The target was a CHRD domain-containing protein from an Acidobacteriota bacterium, possibly a single domain of it, and the binder was a 93-residue minibinder. All structures and changes in binding described here came from computation, not experiment.

Target sequence: MNGTRGRRGPMRALIVFGLLGLLGAAPGAQRGERFRGRLSVLPVDPATARTMSGSGEARATLTGHSLVITGTFEGLSSPATVAHIHRAPPARRGPVAFTVEVTTATSGEVSGSLELDDAQIQALRHSEYYVQIHTENNAGGEIRGWLMPQDPSR

Starting binder sequence: GLLDLDGSEEIYEFLKEAAKEMIEEVETEVSEDDVDILIELALILYNLVKNQLKGMNSSDKALYYAQSKEEVSESNDPVYKIAFLVAFKVALQ

Structure prediction before any mutation:
């Protein structure tokens, strides 16, 4: 004979699944912290505004103390000469912190593999690094973007 | 270069009207020669900004505008500052 099983009234509280739906469910929180910056022209000098152009995107992943940067760019007014990561709060200018690799053309890629100390990791998490591409026509920089956290910080 | 510049009469008129309004609001002395320079700068900046906005999602646009406005606010050139704000106003429409 089949086992007897008492019928119990349905539990009203089993629809409480909604409370768990968004707690700590942010994607990408597992491996490596991810950062993204759109590379854009920001002309602050009338003389250079006439010649600046281009756009791009940089992405970075921090794993432990290792930061891997990749990016693409296109439409520069003249060939890229060097790419840097600078230290400054958003919308400010700052000194070079790192040099990264760049295709020496009007379009191409940016790449880097860097080792960060704890203070530099904190600066990165606070959006205090921007990627900048310098060009033959614009030695002071042509396009740039701040690396912004992609995942929510607890 | 003026490659890819949107020089339509409609955009030019929007830039002129926006410039006139902003010059009056900020009580900045702008000579007649400076007004012409301002509008030409605004056209160049409008096309630059419009091209930058292509492919941006709303979050990228908001960040670009906020950071651009903050950095331009440090300029001591009122013609350039006005031209930049005018260009953004028209490009975001």
């Amino acid at each position: 004979m089949n086992g007897t099983r008492g019928r119990r009234g349905p539990m009203r509280a089993l629809i409480v699944f909604g409370l768990l739906g968004l707690l700590g469910a942010a994607p990408g929180a597992q491996r490596g912290e991810r950062f993204r910056g759109r590379l854009s022209v920001l002309p602050v000098d009338p003389a250079t505004a006439r010649t600046m152009s281009g756009s791009g995107e940089a992405r970075a992943t921090l794993t432990g103390h290792s930061l891997v940067i990749t990016g693409t760019f296109e439409g520069l007014s003249s060939p890229a000469t060097v790419a840097h990561i600078h230290r400054a709060p958003p919308a400010r200018r700052g000194p070079v912190a790192f040099t990264v690799e760049v295709t020496t053309a009007t379009s191409g890629e940016v790449s880097g593999s860097l080792e960060l100390d704890d203070a530099q990791i904190q600066a990165l998490r606070h959006s205090e690094y921007y990627v900048q591409i310098h060009t033959e026509n614009n030695a002071g920089g042509e396009i740039r973007g701040w690396l912004m956290p992609q995942d929510p910080s607890r | 270069g003026l490659l890819d510049l949107d020089g339509s009469e409609e955009i030019y008129e929007f830039l002129k009207e926006a410039a006139k309004e902003m010059i009056e609001e900020v009580e900045t002395e702008v000579s007649e020669d400076d007004v012409d320079i301002l509008i030409e700068l605004a056209l160049i900046l409008y096309n630059l900004v419009k091209n930058q906005l292509k492919g941006m999602n709303s979050s990228d646009k908001a960040l670009y505008y906020a950071q651009s406005k903050e950095e331009v606010s440090e300029s001591n050139d009122p013609v350039y500052k006005i031209a930049f704000l005018v260009a953004f106003k028209v490009a975001l429409q």

The binder's helices 2, 3 and 4 gathered around the target's V41–P46 loop. Binder L48 and F84 made nonpolar contacts with this loop, while Q52, Y64 and Y80 hydrogen-bonded to its backbone. On helix 3, D60 formed a salt bridge with target R36, E70 and E74 with R92, and E71 with R93 and R144. Each mutant was compared with the reference, the best design up to that point.

## Mutant 1: L41Y and S59Q

This pair was predicted to bind more tightly. On helix 2, binder L41 had only grazed target P46, whereas tyrosine rested against it, as aromatic rings often do with proline. Position 59 on helix 3 made no lasting contact before or after. The changes were not separated here, and both entered the reference.

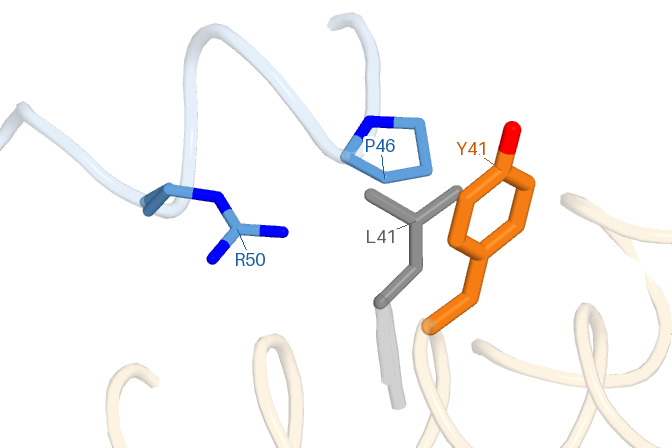
L41Y near target P46 and R50, with the old side chain gray, the new one orange and target residues blue. Here and below, any dashes link polar atoms that lie close in one sampled model; the text goes by what most predictions agree on, which may be fewer bonds.

## Mutant 2: L48I and G55Y

The mutant ranked far lower. On helix 2, isoleucine kept leucine's contacts with target V41 and A49 but lost P43. The loop tyrosine only brushed target R38 and S55, and neighbouring binder K54 lost its backbone hydrogen bond to R38. Either change could have been responsible.

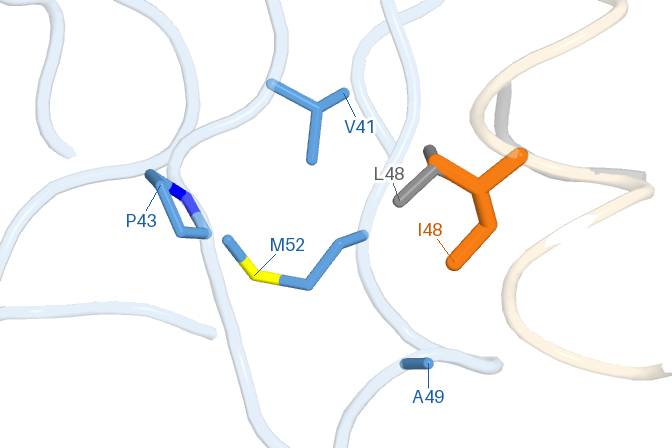
L48I among target V41, P43, A49 and M52.

## Mutant 3: E40N and L48Q

Together, these changes were expected to give a weaker binder. Neutral asparagine on helix 2 gave up binder E40's salt bridge with target R50. Glutamine at 48 traded nonpolar contacts with target V41, P43 and A49 for contact with V44 and hydrogen bonds to the A49 and M52 backbone. These apparently did not offset the losses.

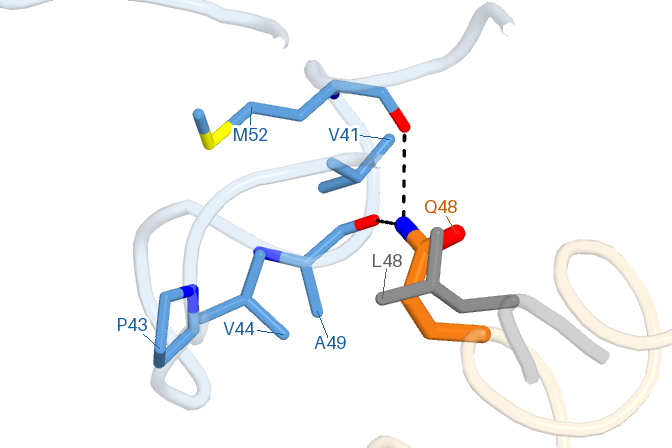
L48Q with target V41, P43, V44, A49 and M52.

## Mutant 4: L45F and L63W

Binding was predicted to be much worse. Binder L45 on helix 2 had skimmed target P43 and A49, while phenylalanine lay against D45, P46 and A49. On helix 3, tryptophan kept leucine's contact with target M148. The binder shifted and its E71 lost the salt bridge to target R144, suggesting that the added bulk fitted poorly at one or both sites.

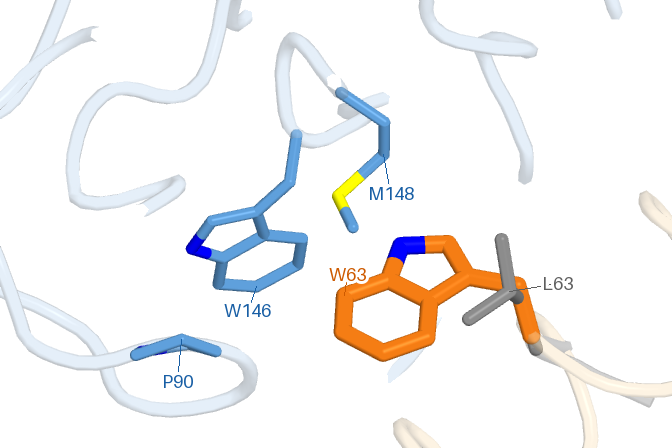
L63W near target P90, W146 and M148.

## Mutant 5: E74R

E74R ranked far below the reference, and no reliable binding arrangement emerged. Binder E74 on helix 3 only lightly touched target R92 in the reference. Reversing its charge beside that arginine probably turned attraction into repulsion.

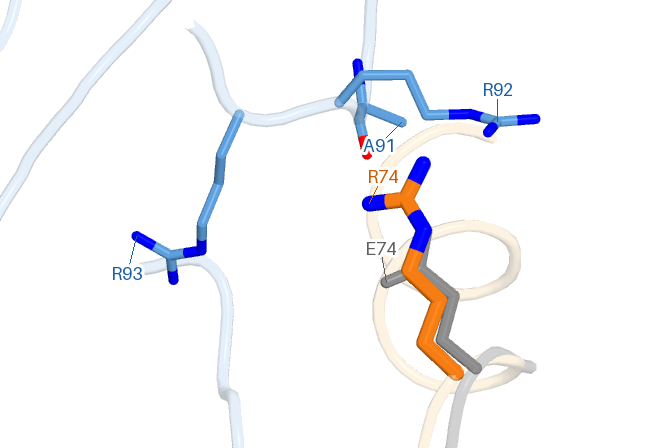
E74R laid onto the earlier pose, beside target A91, R92 and R93.

## Mutant 6: K54Q and Y64R

This mutant was expected to be a much weaker binder and could not be placed with confidence. Binder K54 had bonded to target R38 through its backbone, which glutamine could also do. Binder Y64 on helix 3 had lain against target S40 and L42 and hydrogen-bonded to the V41 backbone. Losing its ring was the likelier cause, though the pairing left this unproven.

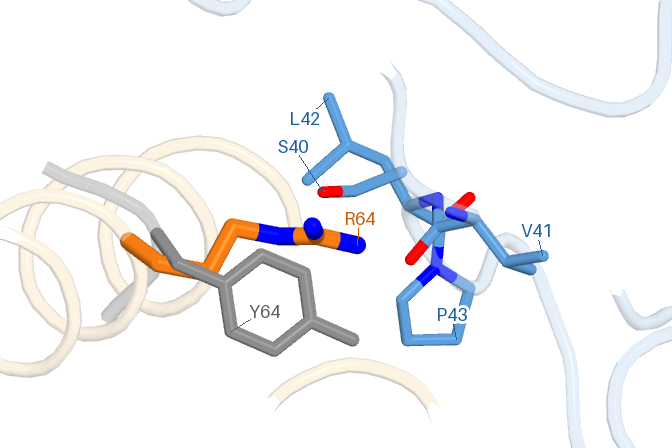
Y64R laid onto the earlier pose, with target S40, V41, L42 and P43.

## Mutant 7: S68R and E71K

These helix 3 changes were predicted to bind far more weakly, with no dependable model of the complex. Binder S68 had sat at the edge of target L42 and P43, and E71 had paired with target R93 and R144. Lysine could not replace those salt bridges, and the added positive charges were probably repelled by the target's arginines.

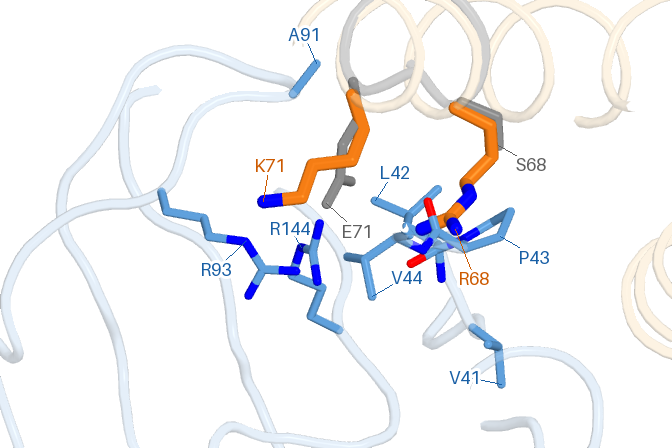
E71K and S68R laid onto the earlier pose, near target L42, P43, R93 and R144.

## Mutant 8: L45I

L45I was predicted to bind better and became the reference. Leucine had made only glancing contact with target P43 and A49, but isoleucine settled against P43. Branching closer to the backbone may have placed nonpolar surface nearer the proline without adding volume.

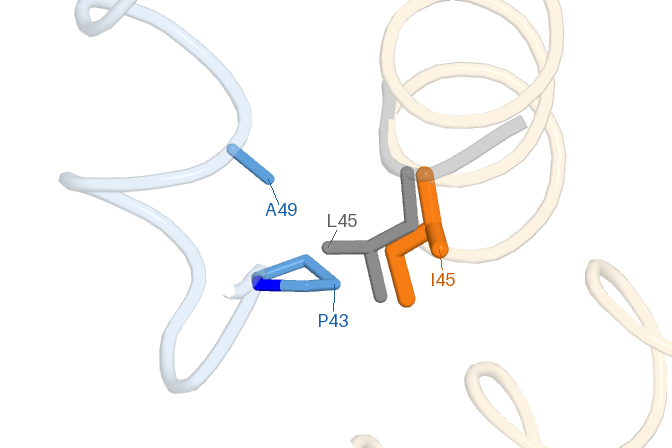
L45I beside target P43 and A49.

## Mutant 9: Q52H

The histidine mutant ranked much lower. Binder Q52 on helix 2 had contacted target S40 and V41 and hydrogen-bonded to the backbone of V41 and G54. The binder now adopted a different pose, with H52 at target P90 and H126. A rigid ring probably could not reproduce the reach and bonding geometry of glutamine's amide.

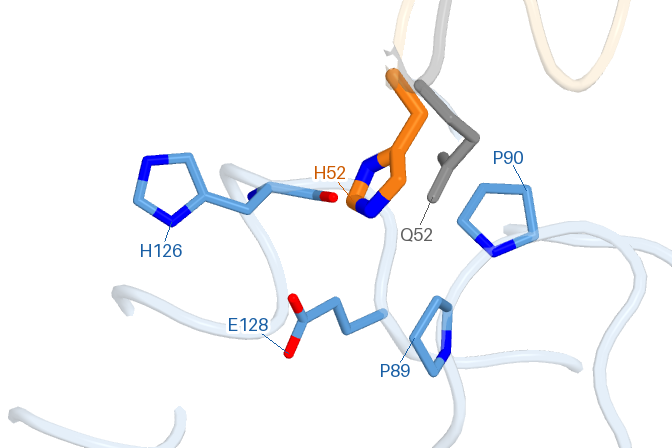
Q52H near target P89, P90, H126 and E128, with the old binder laid onto the new pose.

## Mutant 10: Y80D

With Y80D, the design was expected to be a far weaker binder. Binder Y80 on helix 4 had covered target P43 through P46 and hydrogen-bonded to the P43 and D45 backbone. Aspartate retained only the P46 contact and brought a negative charge close to target D45, so lost coverage and repulsion probably both contributed.

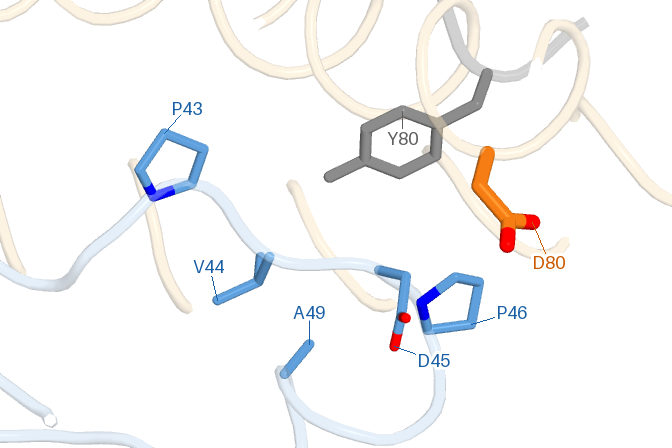
Y80D along target P43, V44, D45, P46 and A49.

## Mutant 11: F84V

F84V was predicted to bind much more weakly. Binder F84 on helix 4 had rested on target P43, which valine seemed too short to reach. The binder shifted, and its Q67 lost contact with target W146.

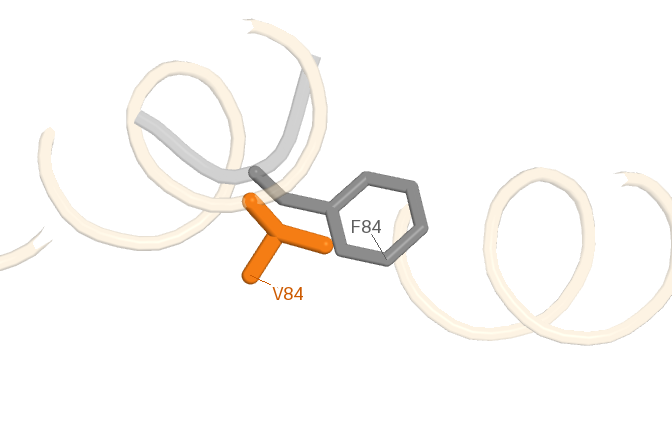
F84V with the old binder laid onto the new pose and no target residue close enough to draw.

## Mutant 12: G55Y

Alone, G55Y ranked far lower. Glycine had been marginally in touch with target R38, tyrosine found no stable partner, and binder K54 again lost its backbone bond to R38. The loop may need a conformation that glycine adopts most easily. This change could therefore account for mutant 2, leaving the effect of L48I unresolved.

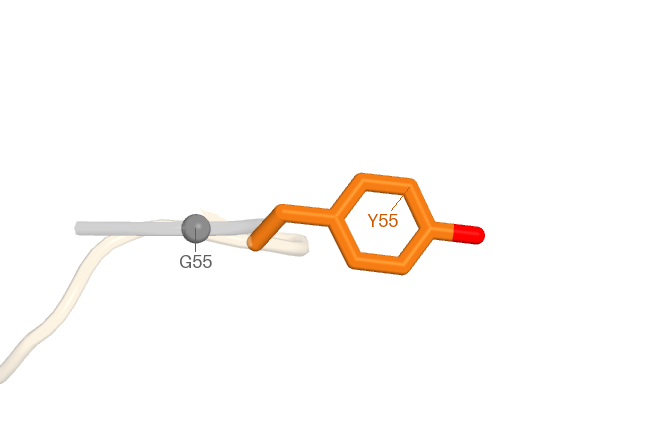
G55Y, with no target residue close enough to draw.

## Mutant 13: Y41L

Restoring leucine was predicted to make binding far worse. It still touched target P46, but binder L48, Q52 and K54 lost contacts with target A49, S40 and R38, respectively. The ring may have helped seat helix 2. Because binder Q59 remained, this result supported a role for tyrosine in mutant 1's gain.

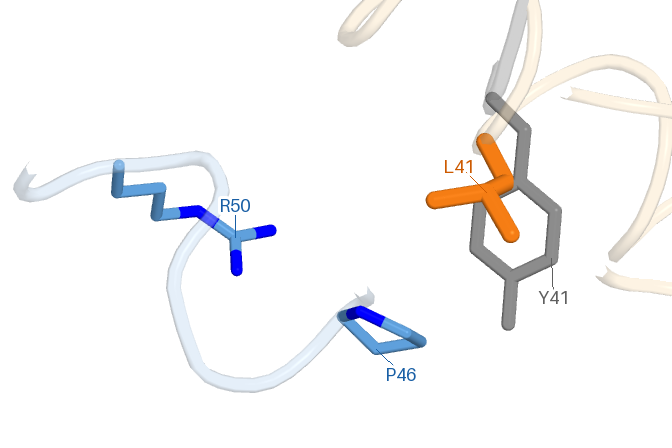
Y41L near target P46 and R50.

## Mutant 14: I45M and V72S

The pair ranked lower, and the binder shifted. Methionine left target P43 for D45 and P46, much like the earlier phenylalanine. On helix 3, the smaller, polar serine lost valine's contact with target V44, and binder Y80 lost it too. New contacts from binder Q59 to target M148 and from Q67 to R144 apparently did not compensate.

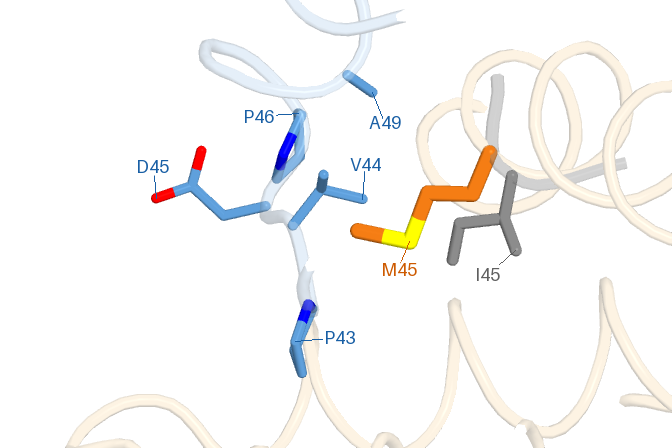
I45M with target P43, V44, D45, P46 and A49.

## Mutant 15: D60E

D60E was expected to be a much weaker binder. Glutamate preserved the salt bridge with target R36 and the contact with R38, but its extra length probably displaced helix 3. Binder L63 gained contacts with target P90, A91 and W146, while Q67 lost W146, E70 lost A91, and E71 lost its salt bridge to R144.

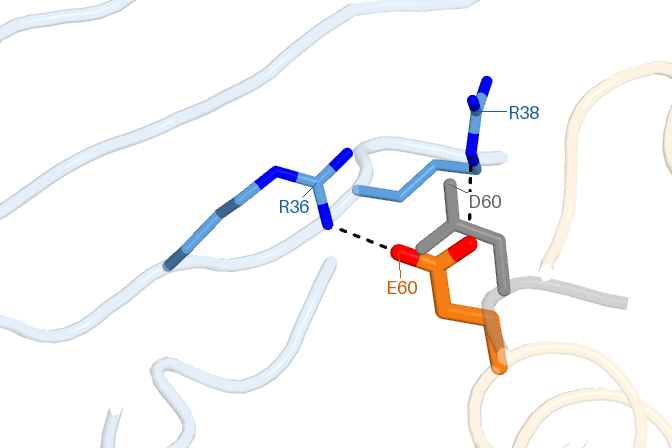
D60E beside target R36 and R38.

## Mutant 16: D60Q and Y80H

This combination ranked far lower and yielded no trustworthy pose. Glutamine lacked the charge that paired binder D60 with target R36, and histidine offered less reach than tyrosine along target P43–P46. Both positions had been sensitive to single changes, so either could have been responsible.

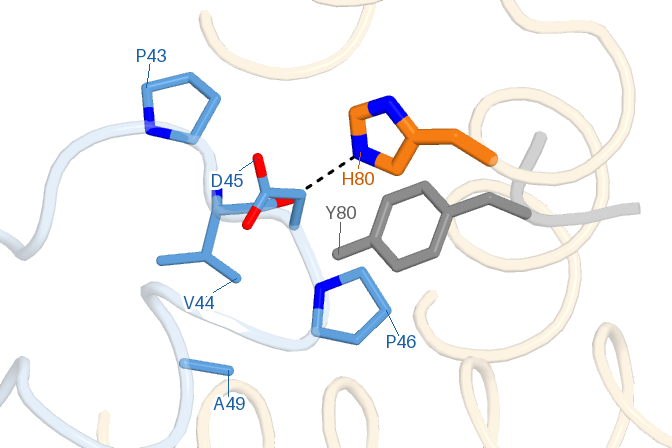
Y80H near target P43, V44, D45, P46 and A49.

## Mutant 17: Y64L

Y64L was predicted to bind far worse, and its position on the target was uncertain. Leucine had neither the flat ring that met target S40, L42 and P43 nor a hydroxyl for the V41 backbone. Nonpolar character alone thus seemed insufficient.

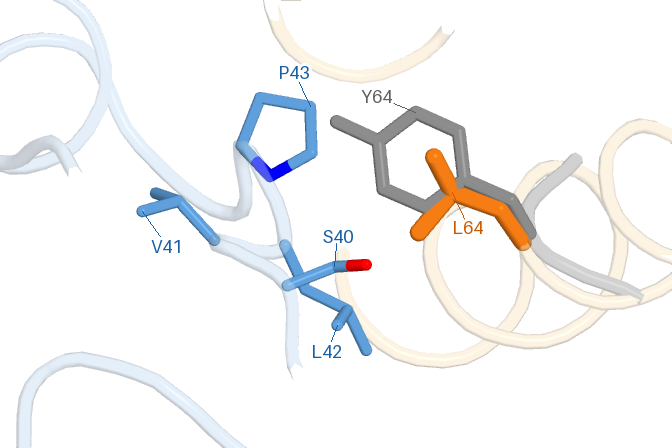
Y64L laid onto the earlier pose, with target S40, V41, L42 and P43.

## Mutant 18: I44V and Q52I

These helix 2 changes were predicted to bind much more weakly. Valine largely withdrew from the contacts that binder I44 had made with target A49 and R50. Isoleucine at 52 could not replace glutamine's hydrogen bonds to the target V41 and G54 backbone, and binder L48 also lost V41. Their separate effects were not determined.

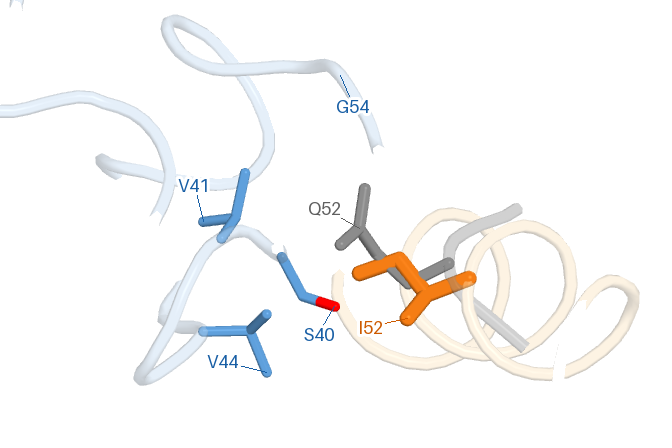
Q52I near target S40, V41, V44 and G54.

## The final design and the target's preferences

The best design was mutant 8, carrying L41Y, S59Q and L45I. It ranked far above the start, and its interface was predicted with confidence.

Final binder sequence: GLLDLDGSEEIYEFLKEAAKEMIEEVETEVSEDDVDILIEYALIIYNLVKNQLKGMNSQDKALYYAQSKEEVSESNDPVYKIAFLVAFKVALQ

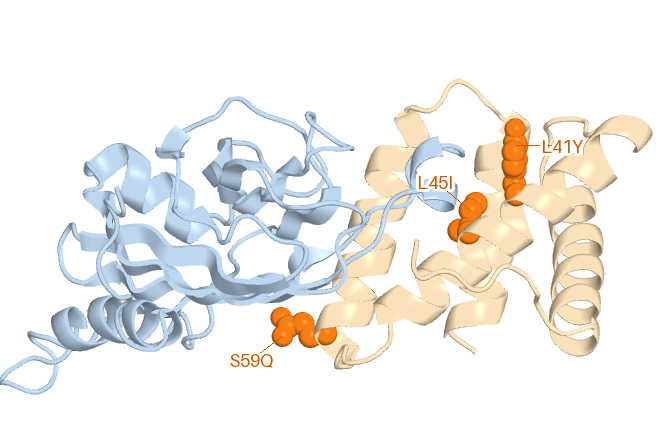
The final complex, with the target pale blue, the binder pale orange and side chains that differ from the start as orange spheres.

The predictions favored close coverage of the target's V41–P46 loop, with binder Y41 against P46, I45 and F84 against P43, and Y80 along P43–P46. They also favored side chains that hydrogen-bond to that loop's backbone, namely binder Q52, Y64 and Y80. Nonpolar I44, L48 and V72 completed the binder's surface, although they were changed only in pairs.

Facing the target's arginines, the predictions favored acids on helix 3: a short aspartate at 60, glutamate at 74 and, on paired evidence, glutamate at 71. Glycine was preferred at binder position 55. They disfavored positive charge near those arginines, an acid beside target D45, smaller replacements for the interface aromatics, and longer side chains that moved the binder off its existing contacts.